Designing a minibinder for the DNA polymerase, beta domain protein region of Roseiflexus

The target is the DNA polymerase, beta domain protein region from an unclassified Roseiflexus.

Target sequence: MTSVEIRINDVLGAEPGIAAVLLFGSAVRGRLRPDSDIDVATLFEHSAIPGIEERLALRQRLEEAVQRDVDLIVLNDAPTILAFQALRYGRLIACPRPRVYHEFVMRLVTEYADFKRIRKPIEDALIRRSMLQ

Starting binder sequence: NESEEMKKELEKIAKKIGKLASKHLENPENVTPVFDVLDEEFDKLDQKFPKLKKSPEFQEHFKDFLKIMEKEFKKAAKKKKKK

In silico complex, binder last:
């Protein structure tokens, strides 16, 4: 576990109701430069989903801990395509509530299968392009 | 017939995907291949049955696909807990 991952887990370990934490984007692809943003995806149990002000405060604490800009995504209500990207390309760095994460994984895989049933080729090409960034 | 053949292919895909999703939970720090495999299998299905995807038969088989996938995922997860 890298120093950045440890610092992220220290901040998020104090948050009530955290079920899972994933890193994705350049941090996972091994392209994290000193000034790069960090993409962090969090999953909460239903009763603990943070409001807008709590998310802003959490992002600020993460940024202070890792000394970089953090793009914080709350998977519980993230846009579906972004949630696919976080799970598809993300690496799990903490999972305090595995049952909540397991149910989320199954739900997201189910949603992706249903998306493939009806999706158009143009939408697929856009998803592929965003994943290469 | 073609509809029954498609149903069997969907069942195979459902079991494969359910197992892959469950296997991700064994090594969750690794990037899961489940979405890539879904893309590949559905592309193959589209090539083999190009008109059936929009049919009422496909919608019924797809409901079964989702049930089988979930069942396989939960079955594998239970085995892991007993280790």
């Amino acid at each position: 576990m890298t120093s950045v991952e440890i610092r992220i887990n220290d901040v998020l370990g104090a948050e009530p109701g955290i079920a899972a934490v994933l890193l994705f984007g350049s941090a996972v692809r091994g392209r994290l430069r000193p000034d790069s943003d960090i993409d962090v995806a969090t999953l909460f149990e239903h009763s603990a989903i943070p409001g807008i002000e709590e998310r802003l405060a959490l992002r600020q604490r993460l940024e202070e801990a890792v000394q970089r800009d953090v793009d914080l995504i709350v998977l519980n209500d993230a846009p579906t395509i972004l949630a696919f990207q976080a799970l598809r390309y993300g690496r799990l760095i903490a999972c305090p509530r595995p049952r909540v994460y397991h149910e989320f994984v199954m739900r997201l895989v189910t949603e992706y299968a249903d998306f493939k049933r009806i999706r158009k080729p143009i939408e697929d090409a856009l998803i592929r392009r965003s994943m290469l960034q | 017939n073609e509809s029954e053949e498609m149903k069997k292919e969907l069942e195979k895909i459902a079991k494969k995907i359910g197992k892959l999703a469950s296997k991700h939970l064994e090594n969750p720090e690794n990037v899961t291949p489940v979405f890539d495999v879904l893309d590949e299998e559905f592309d193959k299905l589209d090539q083999k049955f190009p008109k059936l995807k929009k049919s009422p038969e496909f919608q019924e088989h797809f409901k079964d696909f989702l049930k089988i996938m979930e069942k396989e995922f939960k079955k594998a997860a239970k085995k892991k807990k007993k280790k």

Structures and outcomes alike are computed, not measured: each verdict on binding rests on how a structure prediction model rated the interface.

The first candidate carried F58M + F62N, both in the binder's helix 3. In the parent sequence F58 packed against the target's R117, and F62 lay across the target's A113, D114 and R117. The F58M + F62N variant was predicted to keep the affinity of the parent sequence, which stayed in place. M58 made only slight contact with target R117, while N62 packed on that arginine and hydrogen-bonded to it. That polar contact may have offset some of the lost aromatic surface, though the whole pose also shifted.

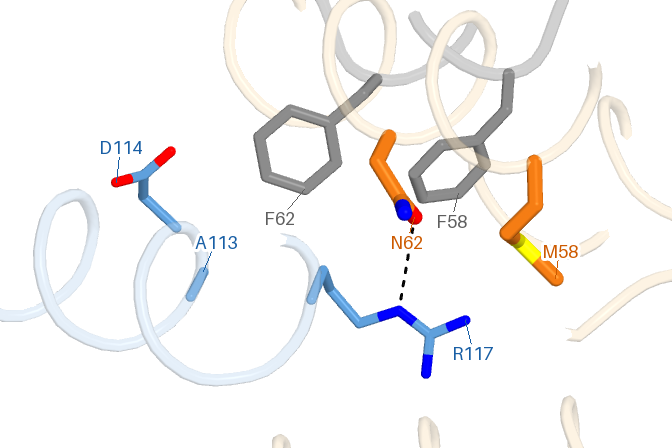
Close-up of F58M and F62N with target residues A113, D114 and R117; the old side chains are gray, the new ones orange and the target blue. In every panel, a dashed line is a polar contact in that particular model; only those that persist from model to model count as bonds in the text.

The next candidate was T32P + F62H. T32, in helix 2, lightly touched the target's L87 and R88; F62 packed on A113, D114 and R117. Entry note: the T32P + F62H variant was predicted to bind the target less tightly than the parent sequence, which was kept. P32 had no lasting contact. H62 hydrogen-bonded to target D114 and packed on R117 and I118, but the binder's Q59 lost its hydrogen bond to R117. The new polar contact evidently did not compensate, and the two replacements cannot be separated.

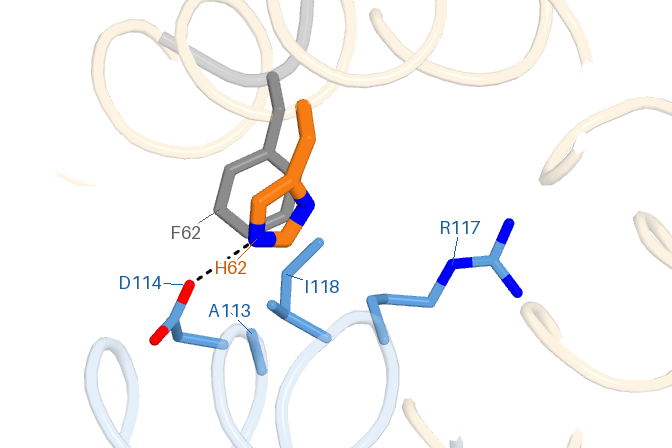
Close-up of F62H with target residues A113, D114, R117 and I118.

F35L + Q59A came next. F35, in helix 2, packed on the target's L87, R88 and Y112, and Q59, in helix 3, hydrogen-bonded to R117. The likely effect of F35L + Q59A was that predicted binding got much weaker, so the parent sequence stood. L35 kept all three of its neighbors and added F84 and V109, whereas A59 touched nothing steadily. Alanine cannot form a side-chain hydrogen bond, so the lost link to target R117 is a plausible contributor.

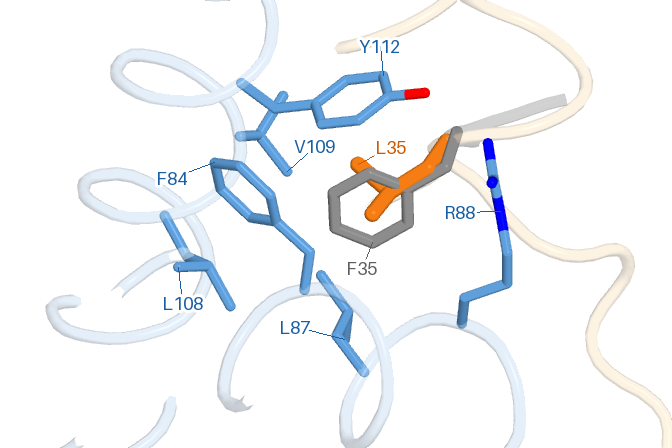
Close-up of F35L with target residues F84, L87, R88, L108, V109 and Y112.

Another candidate paired F42L + F73Y. F42, in helix 2, packed on the target's K116; F73, in helix 3, packed on H102 and M106. Once the F42L + F73Y variant was considered, predicted binding decreased greatly relative to the parent sequence, which was retained. Both new side chains kept their predecessors' contacts, and the binder's D43 even gained a salt bridge with target K116. The binder's L25 lost Y101 and its V31 lost Y89, but the contacts do not clearly explain so large a drop.

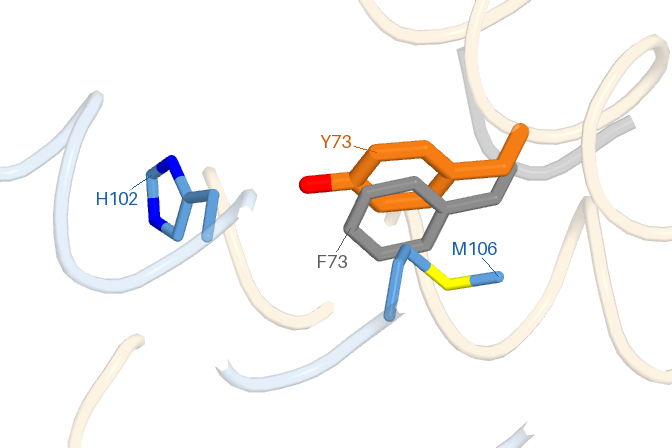
Close-up of F73Y with target residues H102 and M106.

D36S + F73Y tested the same helix 3 replacement with a different partner. D36, in helix 2, formed a salt bridge with the target's R88, and F73 packed on H102 and M106. It was D36S + F73Y that was being evaluated, and the resulting binder was predicted to be a looser binder of the target than the parent sequence, which remained. S36 still hydrogen-bonded to R88, and Y73 kept its packing. Serine carries no charge, so it probably held the arginine less firmly; the binder's H24 also lost target Y101.

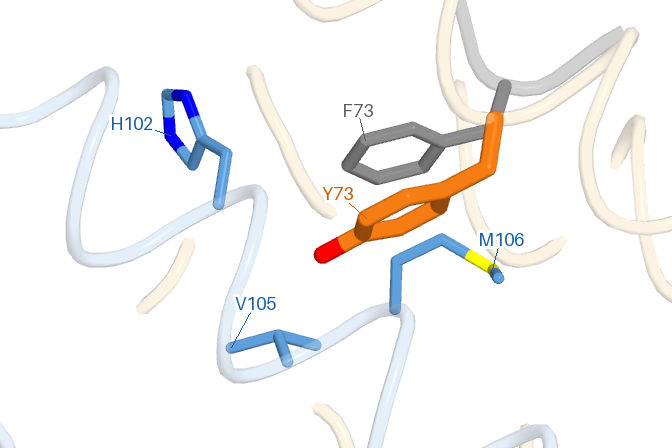
Close-up of F73Y with target residues H102, V105 and M106.

F35Y + F62V replaced two aromatic positions. F35 packed on the target's L87, R88 and Y112, and F62 on A113, D114 and R117. The F35Y + F62V variant was predicted to lose a great deal of affinity for the target, and the parent sequence was kept. The predicted placement was too uncertain to read any contacts for Y35 or V62. The structure therefore offers no reason for the loss, nor any way to divide it between the two.

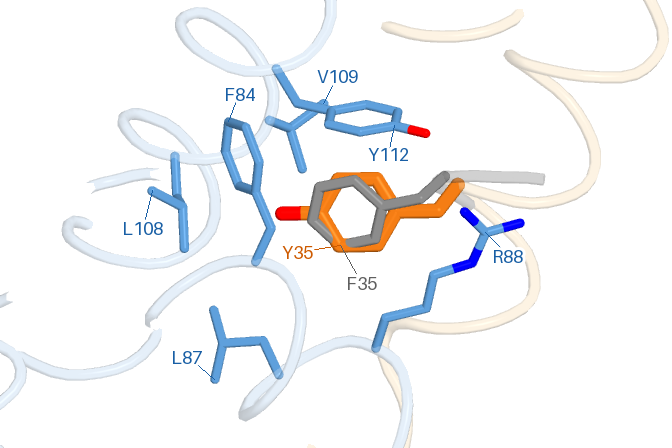
Close-up of F35Y with target residues F84, L87, R88, L108, V109 and Y112.

D36E + K81Q altered two charged residues. D36 formed a salt bridge with the target's R88; K81, near the end of helix 3, sat close to R99, a like charge. Entry note: the D36E + K81Q variant was predicted to bind the target less tightly than the parent sequence, which stayed. E36 preserved the salt bridge, and Q81 removed the like-charge pairing while lightly touching R99. Both changes look harmless on paper, so the contacts do not explain the result.

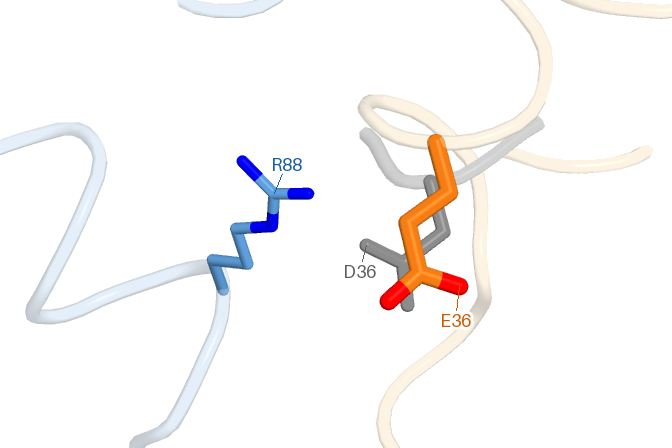
Close-up of D36E with target residue R88.

Q59Y + M69I changed two helix 3 residues. Q59 hydrogen-bonded to the target's R117, and M69 packed on M106, V109 and T110. The likely effect of Q59Y + M69I was that predicted binding got weaker, leaving the parent sequence unchanged. Y59 found no steady partner, and I69 only grazed V109 and T110, without reaching M106. Isoleucine is shorter than methionine, which may account for the thinner contact, but the missing Q59 hydrogen bond could matter as well.

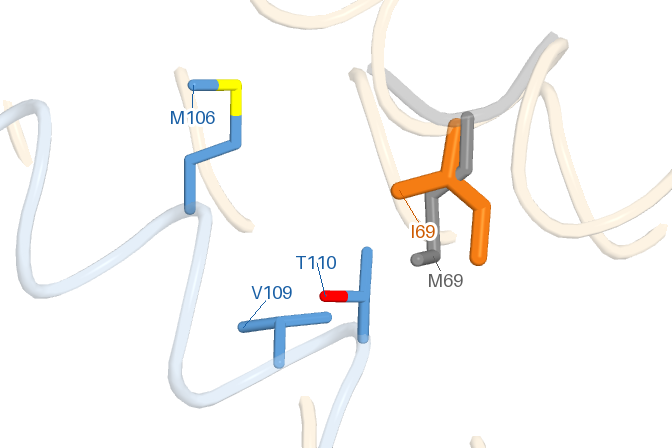
Close-up of M69I with target residues M106, V109 and T110.

V31S + L38V trimmed two nonpolar side chains. V31, in the loop before helix 2, packed on the target's Y89; L38, in helix 2, packed on Y112 and A113. Once the V31S + L38V variant was considered, predicted binding decreased relative to the parent sequence, which was retained. S31 had only a light touch on G90, while V38 held both of its neighbors. Serine offers less nonpolar surface than valine, a plausible cause, though V38 is also smaller than leucine.

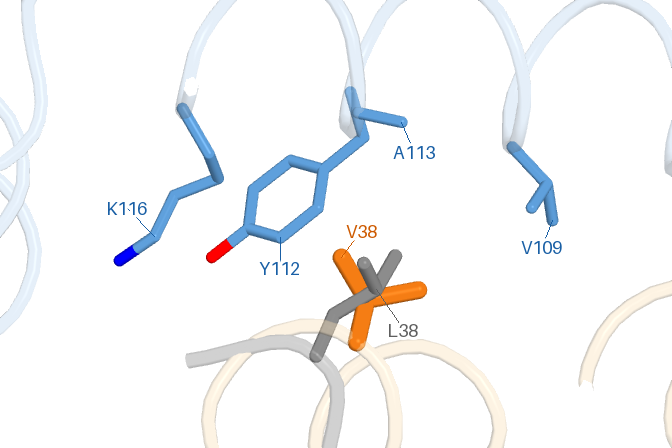
Close-up of L38V with target residues V109, Y112, A113 and K116.

D39N + F58H came next. D39, in helix 2, bridged the target's R88 and K116 and both packed on and hydrogen-bonded to Y112; F58 packed on R117. It was D39N + F58H that was being evaluated, and the resulting binder was predicted to be a far looser binder of the target than the parent sequence, which remained. N39 kept its contacts with Y112 but neither salt bridge. H58 packed on R117 and gained a hydrogen bond to it. Losing a negative charge between two positive target residues is a likely contributor.

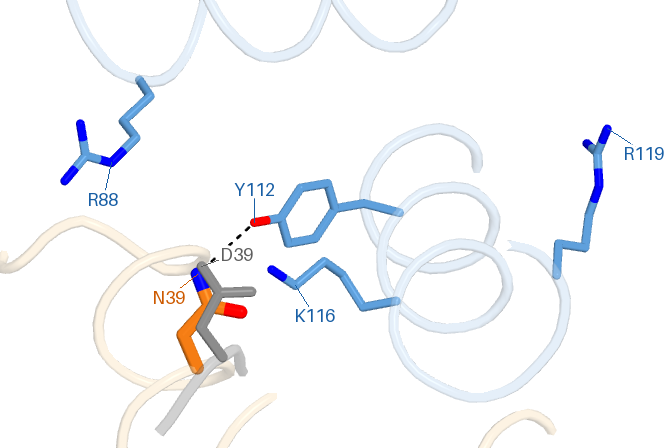
Close-up of D39N with target residues R88, Y112, K116 and R119.

P28V + F35M touched the loop and helix 2. P28 packed on the target's L92, and F35 on L87, R88 and Y112. The P28V + F35M variant was predicted to lose affinity for the target, so the parent sequence was kept. V28 made slight contact with L92 and C95. M35 reached F84 and held R88 and Y112, but gave up L87. The binder's F42 also came away from target K116, so the loss may reflect several weakened nonpolar contacts together.

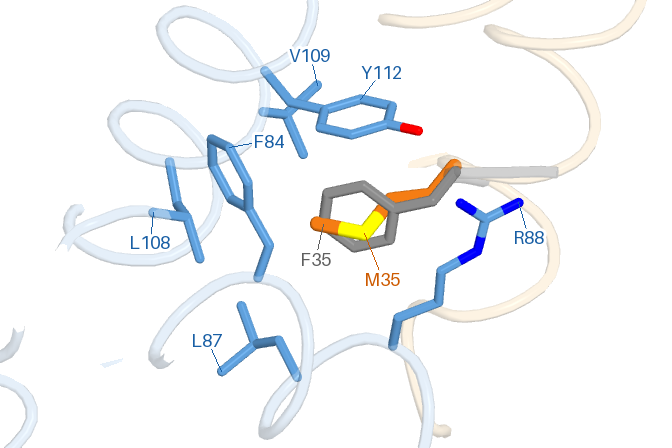
Close-up of F35M with target residues F84, L87, R88, L108, V109 and Y112.

L25G + F42L paired a helix 1 residue with one in helix 2. L25 packed on the target's Y101, H102 and V105, and F42 on K116. Entry note: the L25G + F42L variant was predicted to bind the target much less tightly than the parent sequence, which stayed. G25 kept only a hydrogen bond from its backbone to H102, and L42 had no steady contact. Glycine has no side chain to fill the space leucine occupied, which probably contributed, although F42L was present too.

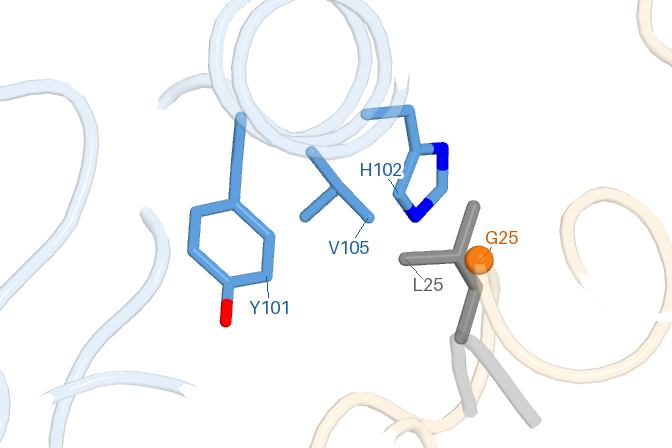
Close-up of L25G with target residues Y101, H102 and V105.

F58L + E70L placed two leucines in helix 3. F58 packed on the target's R117, while E70 lightly touched M106. The likely effect of F58L + E70L was that predicted binding got much weaker, and the parent sequence stood. L70 packed on M106, but L58 scarcely met R117, and the binder's H24 lost Y101. M58 had been just as thinly placed in a candidate that held level, so position 58 alone does not explain the fall.

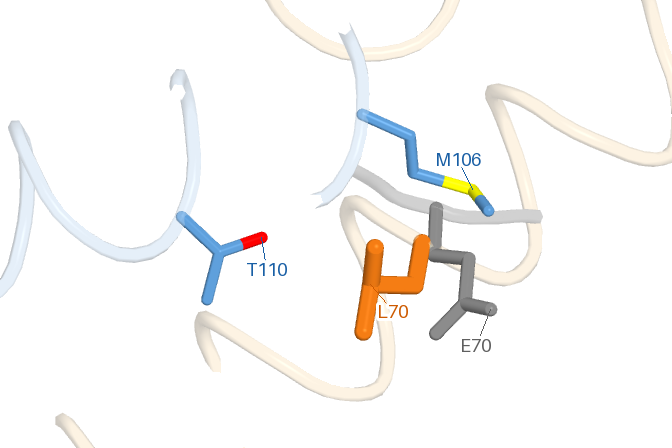
Close-up of E70L with target residues M106 and T110.

H24L + K74R changed helix 1 and helix 3. H24 packed on the target's Y101 and hydrogen-bonded to it; K74 had no steady contact. Once the H24L + K74R variant was considered, predicted binding increased relative to the parent sequence. L24 packed on V105 and made a backbone hydrogen bond to H102, while R74 formed a salt bridge with E103. That new pairing of opposite charges may have helped, but the pair was not split. Both replacements were carried forward into a new parent sequence.

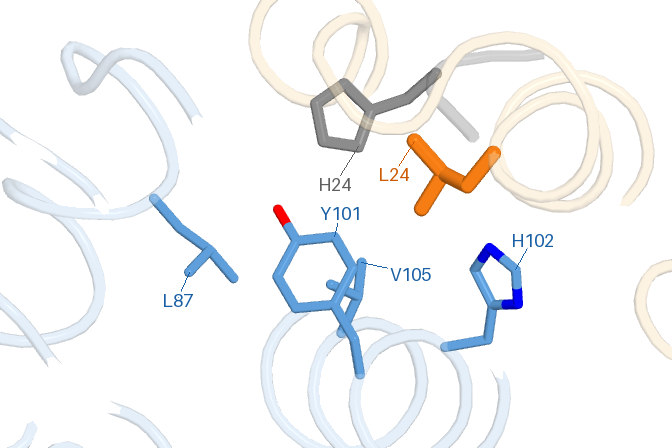
Close-up of H24L with target residues L87, Y101, H102 and V105.

On that background came K53P + L66I. K53, in the loop between helices 2 and 3, hydrogen-bonded to the backbone of the target's K116; L66, in helix 3, packed on T110. It was K53P + L66I that was being evaluated, and the resulting binder was predicted to be a far looser binder of the target than the parent sequence, which was kept. P53 packed on P121 instead, and I66 stayed on T110. Proline's side chain cannot hydrogen-bond, so losing the K116 link is a plausible factor.

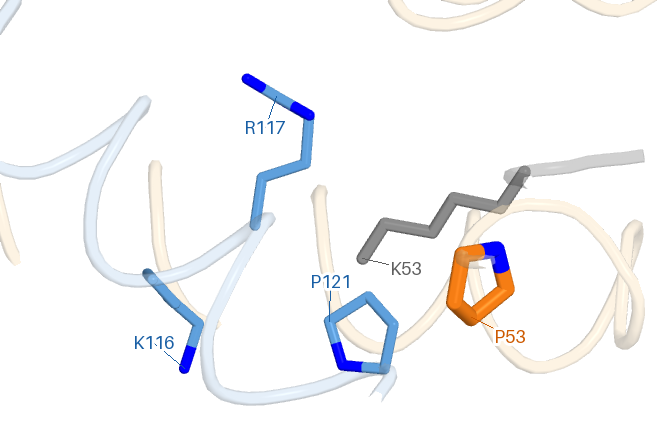
Close-up of K53P with target residues K116, R117 and P121.

E29Y + T32W introduced two large aromatics. E29, in the loop, lightly touched the target's L92; T32 now packed on R88 and hydrogen-bonded to its backbone. The E29Y + T32W variant was predicted to lose affinity for the target, and the parent sequence remained. Y29 made no steady contact, and W32 merely brushed R88. The bulky tryptophan may have fitted poorly here, since it replaced a hydrogen bond with very little.

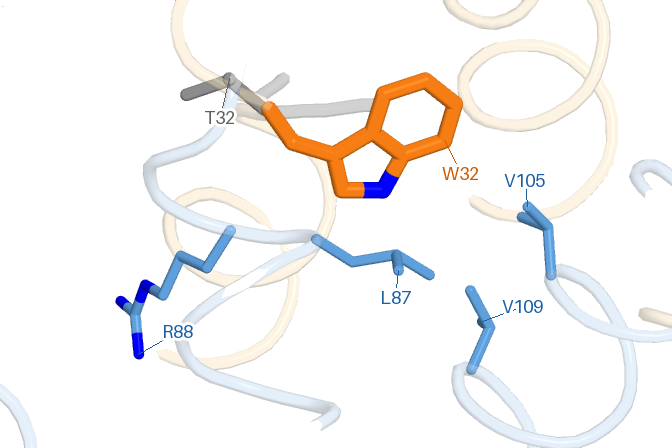
Close-up of T32W with target residues L87, R88, V105 and V109.

T32E + A77L returned to position 32. T32 packed on the target's R88 and hydrogen-bonded to its backbone, while A77, in helix 3, had no steady contact. Entry note: the T32E + A77L variant was predicted to bind the target more tightly than the parent sequence. E32 packed on R88 and Y89, and L77 on H102. A negative side chain beside positive R88 is a reasonable match, though no salt bridge appeared, and L77 added nonpolar contact. Both replacements joined H24L and K74R in the new parent sequence.

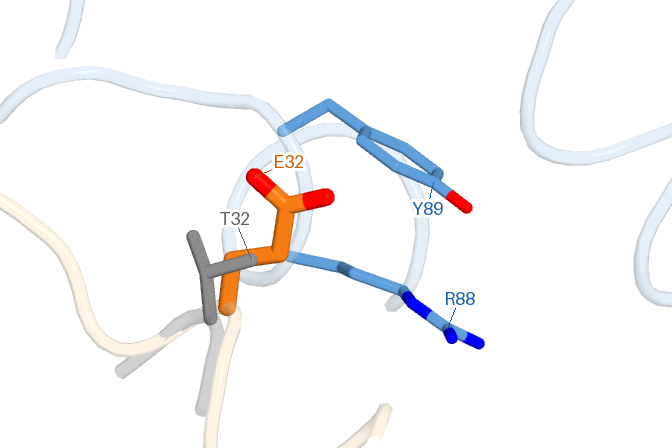
Close-up of T32E with target residues R88 and Y89.

V31S + F58Y was tried on this updated background. V31 now packed on the target's L87, and F58 on R117. The likely effect of V31S + F58Y was that predicted binding got much weaker, so the parent sequence was retained. S31 hydrogen-bonded to the backbone of L87 and R88, and Y58 still packed on R117. Elsewhere, the binder's D39 lost its salt bridge with R128, and that lost charge pairing may be part of the cause.

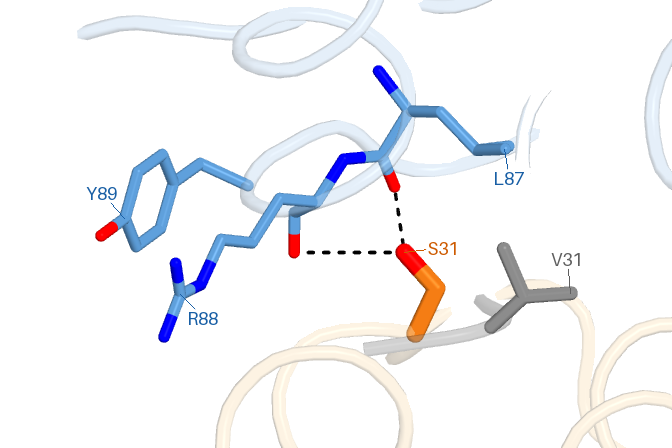
Close-up of V31S with target residues L87, R88 and Y89.

F62Q + L66Q put two polar residues into helix 3. F62 packed on the target's A113, D114 and R117, and L66 on T110. Once the F62Q + L66Q variant was considered, predicted binding decreased greatly relative to the parent sequence, which stayed. Q62 only skimmed D114, though Q66 still packed on T110. The binder's L25 also lost Y101 and V105. Exchanging two nonpolar side chains for polar ones probably weakened this face, although N62 had been tolerated earlier.

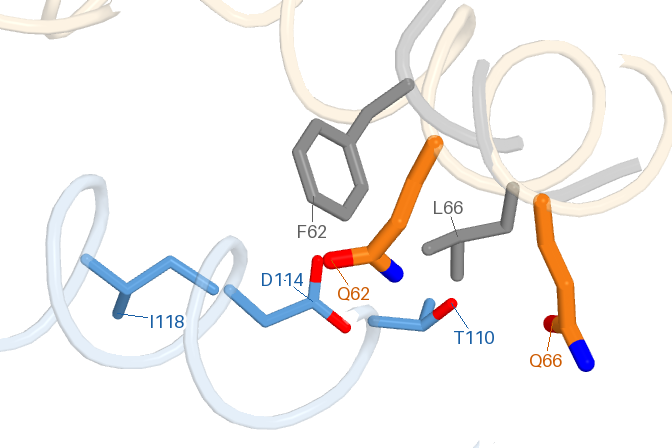
Close-up of F62Q and L66Q, with the old binder laid onto the new pose and target residues T110, D114 and I118 drawn.

The best design overall was therefore the parent sequence carrying H24L, K74R, T32E and A77L, predicted to bind more tightly than the starting binder.

Final binder sequence: NESEEMKKELEKIAKKIGKLASKLLENPENVEPVFDVLDEEFDKLDQKFPKLKKSPEFQEHFKDFLKIMEKEFRKALKKKKKK

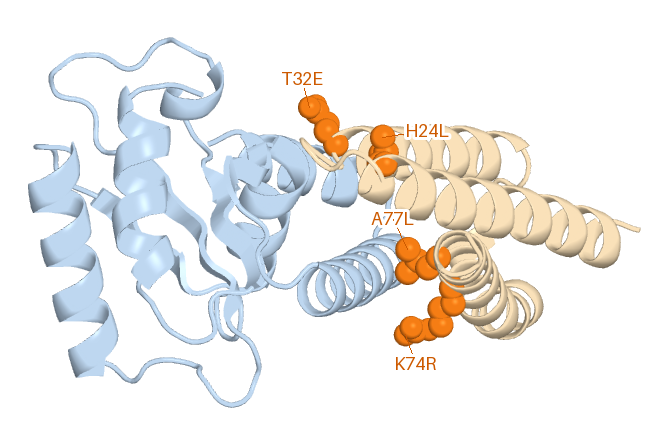
The whole final complex, with the target in pale blue, the binder in pale orange, and the side chains that differ from the start as orange spheres.

What, then, do the predictions favor for this target? Along helix 2, they favor acids facing its positive residues: D36 toward R88, and D39 toward R88, K116 and R128. Neither D36S nor D36E held level, so aspartate looks preferable there, though each had a partner. Between these acids, F35 should stay phenylalanine: leucine, methionine and tyrosine all appeared in weaker candidates. F42 near K116 also looks worth keeping, since both candidates with F42L fell far.

On helix 3, nonpolar side chains at 62, 66, 69 and 73 cover the surface from M106 to R117. F62N was tolerated alongside F58M, but histidine, valine and glutamine at 62 came with losses. F73Y fell twice despite unchanged contacts, so a kept contact is no guarantee. Q59 suits R117 through its hydrogen bond, and K53 suits the backbone of K116.

At the other end, L25 fills space by Y101, H102 and V105, where glycine is best avoided. The favored additions were leucine at 24 and 77, arginine at 74 facing E103, and glutamate at 32 near R88, but they arrived in pairs, so their separate worth is unknown. At 32, proline and tryptophan are poorer choices, and at 31 serine accompanied a loss both times.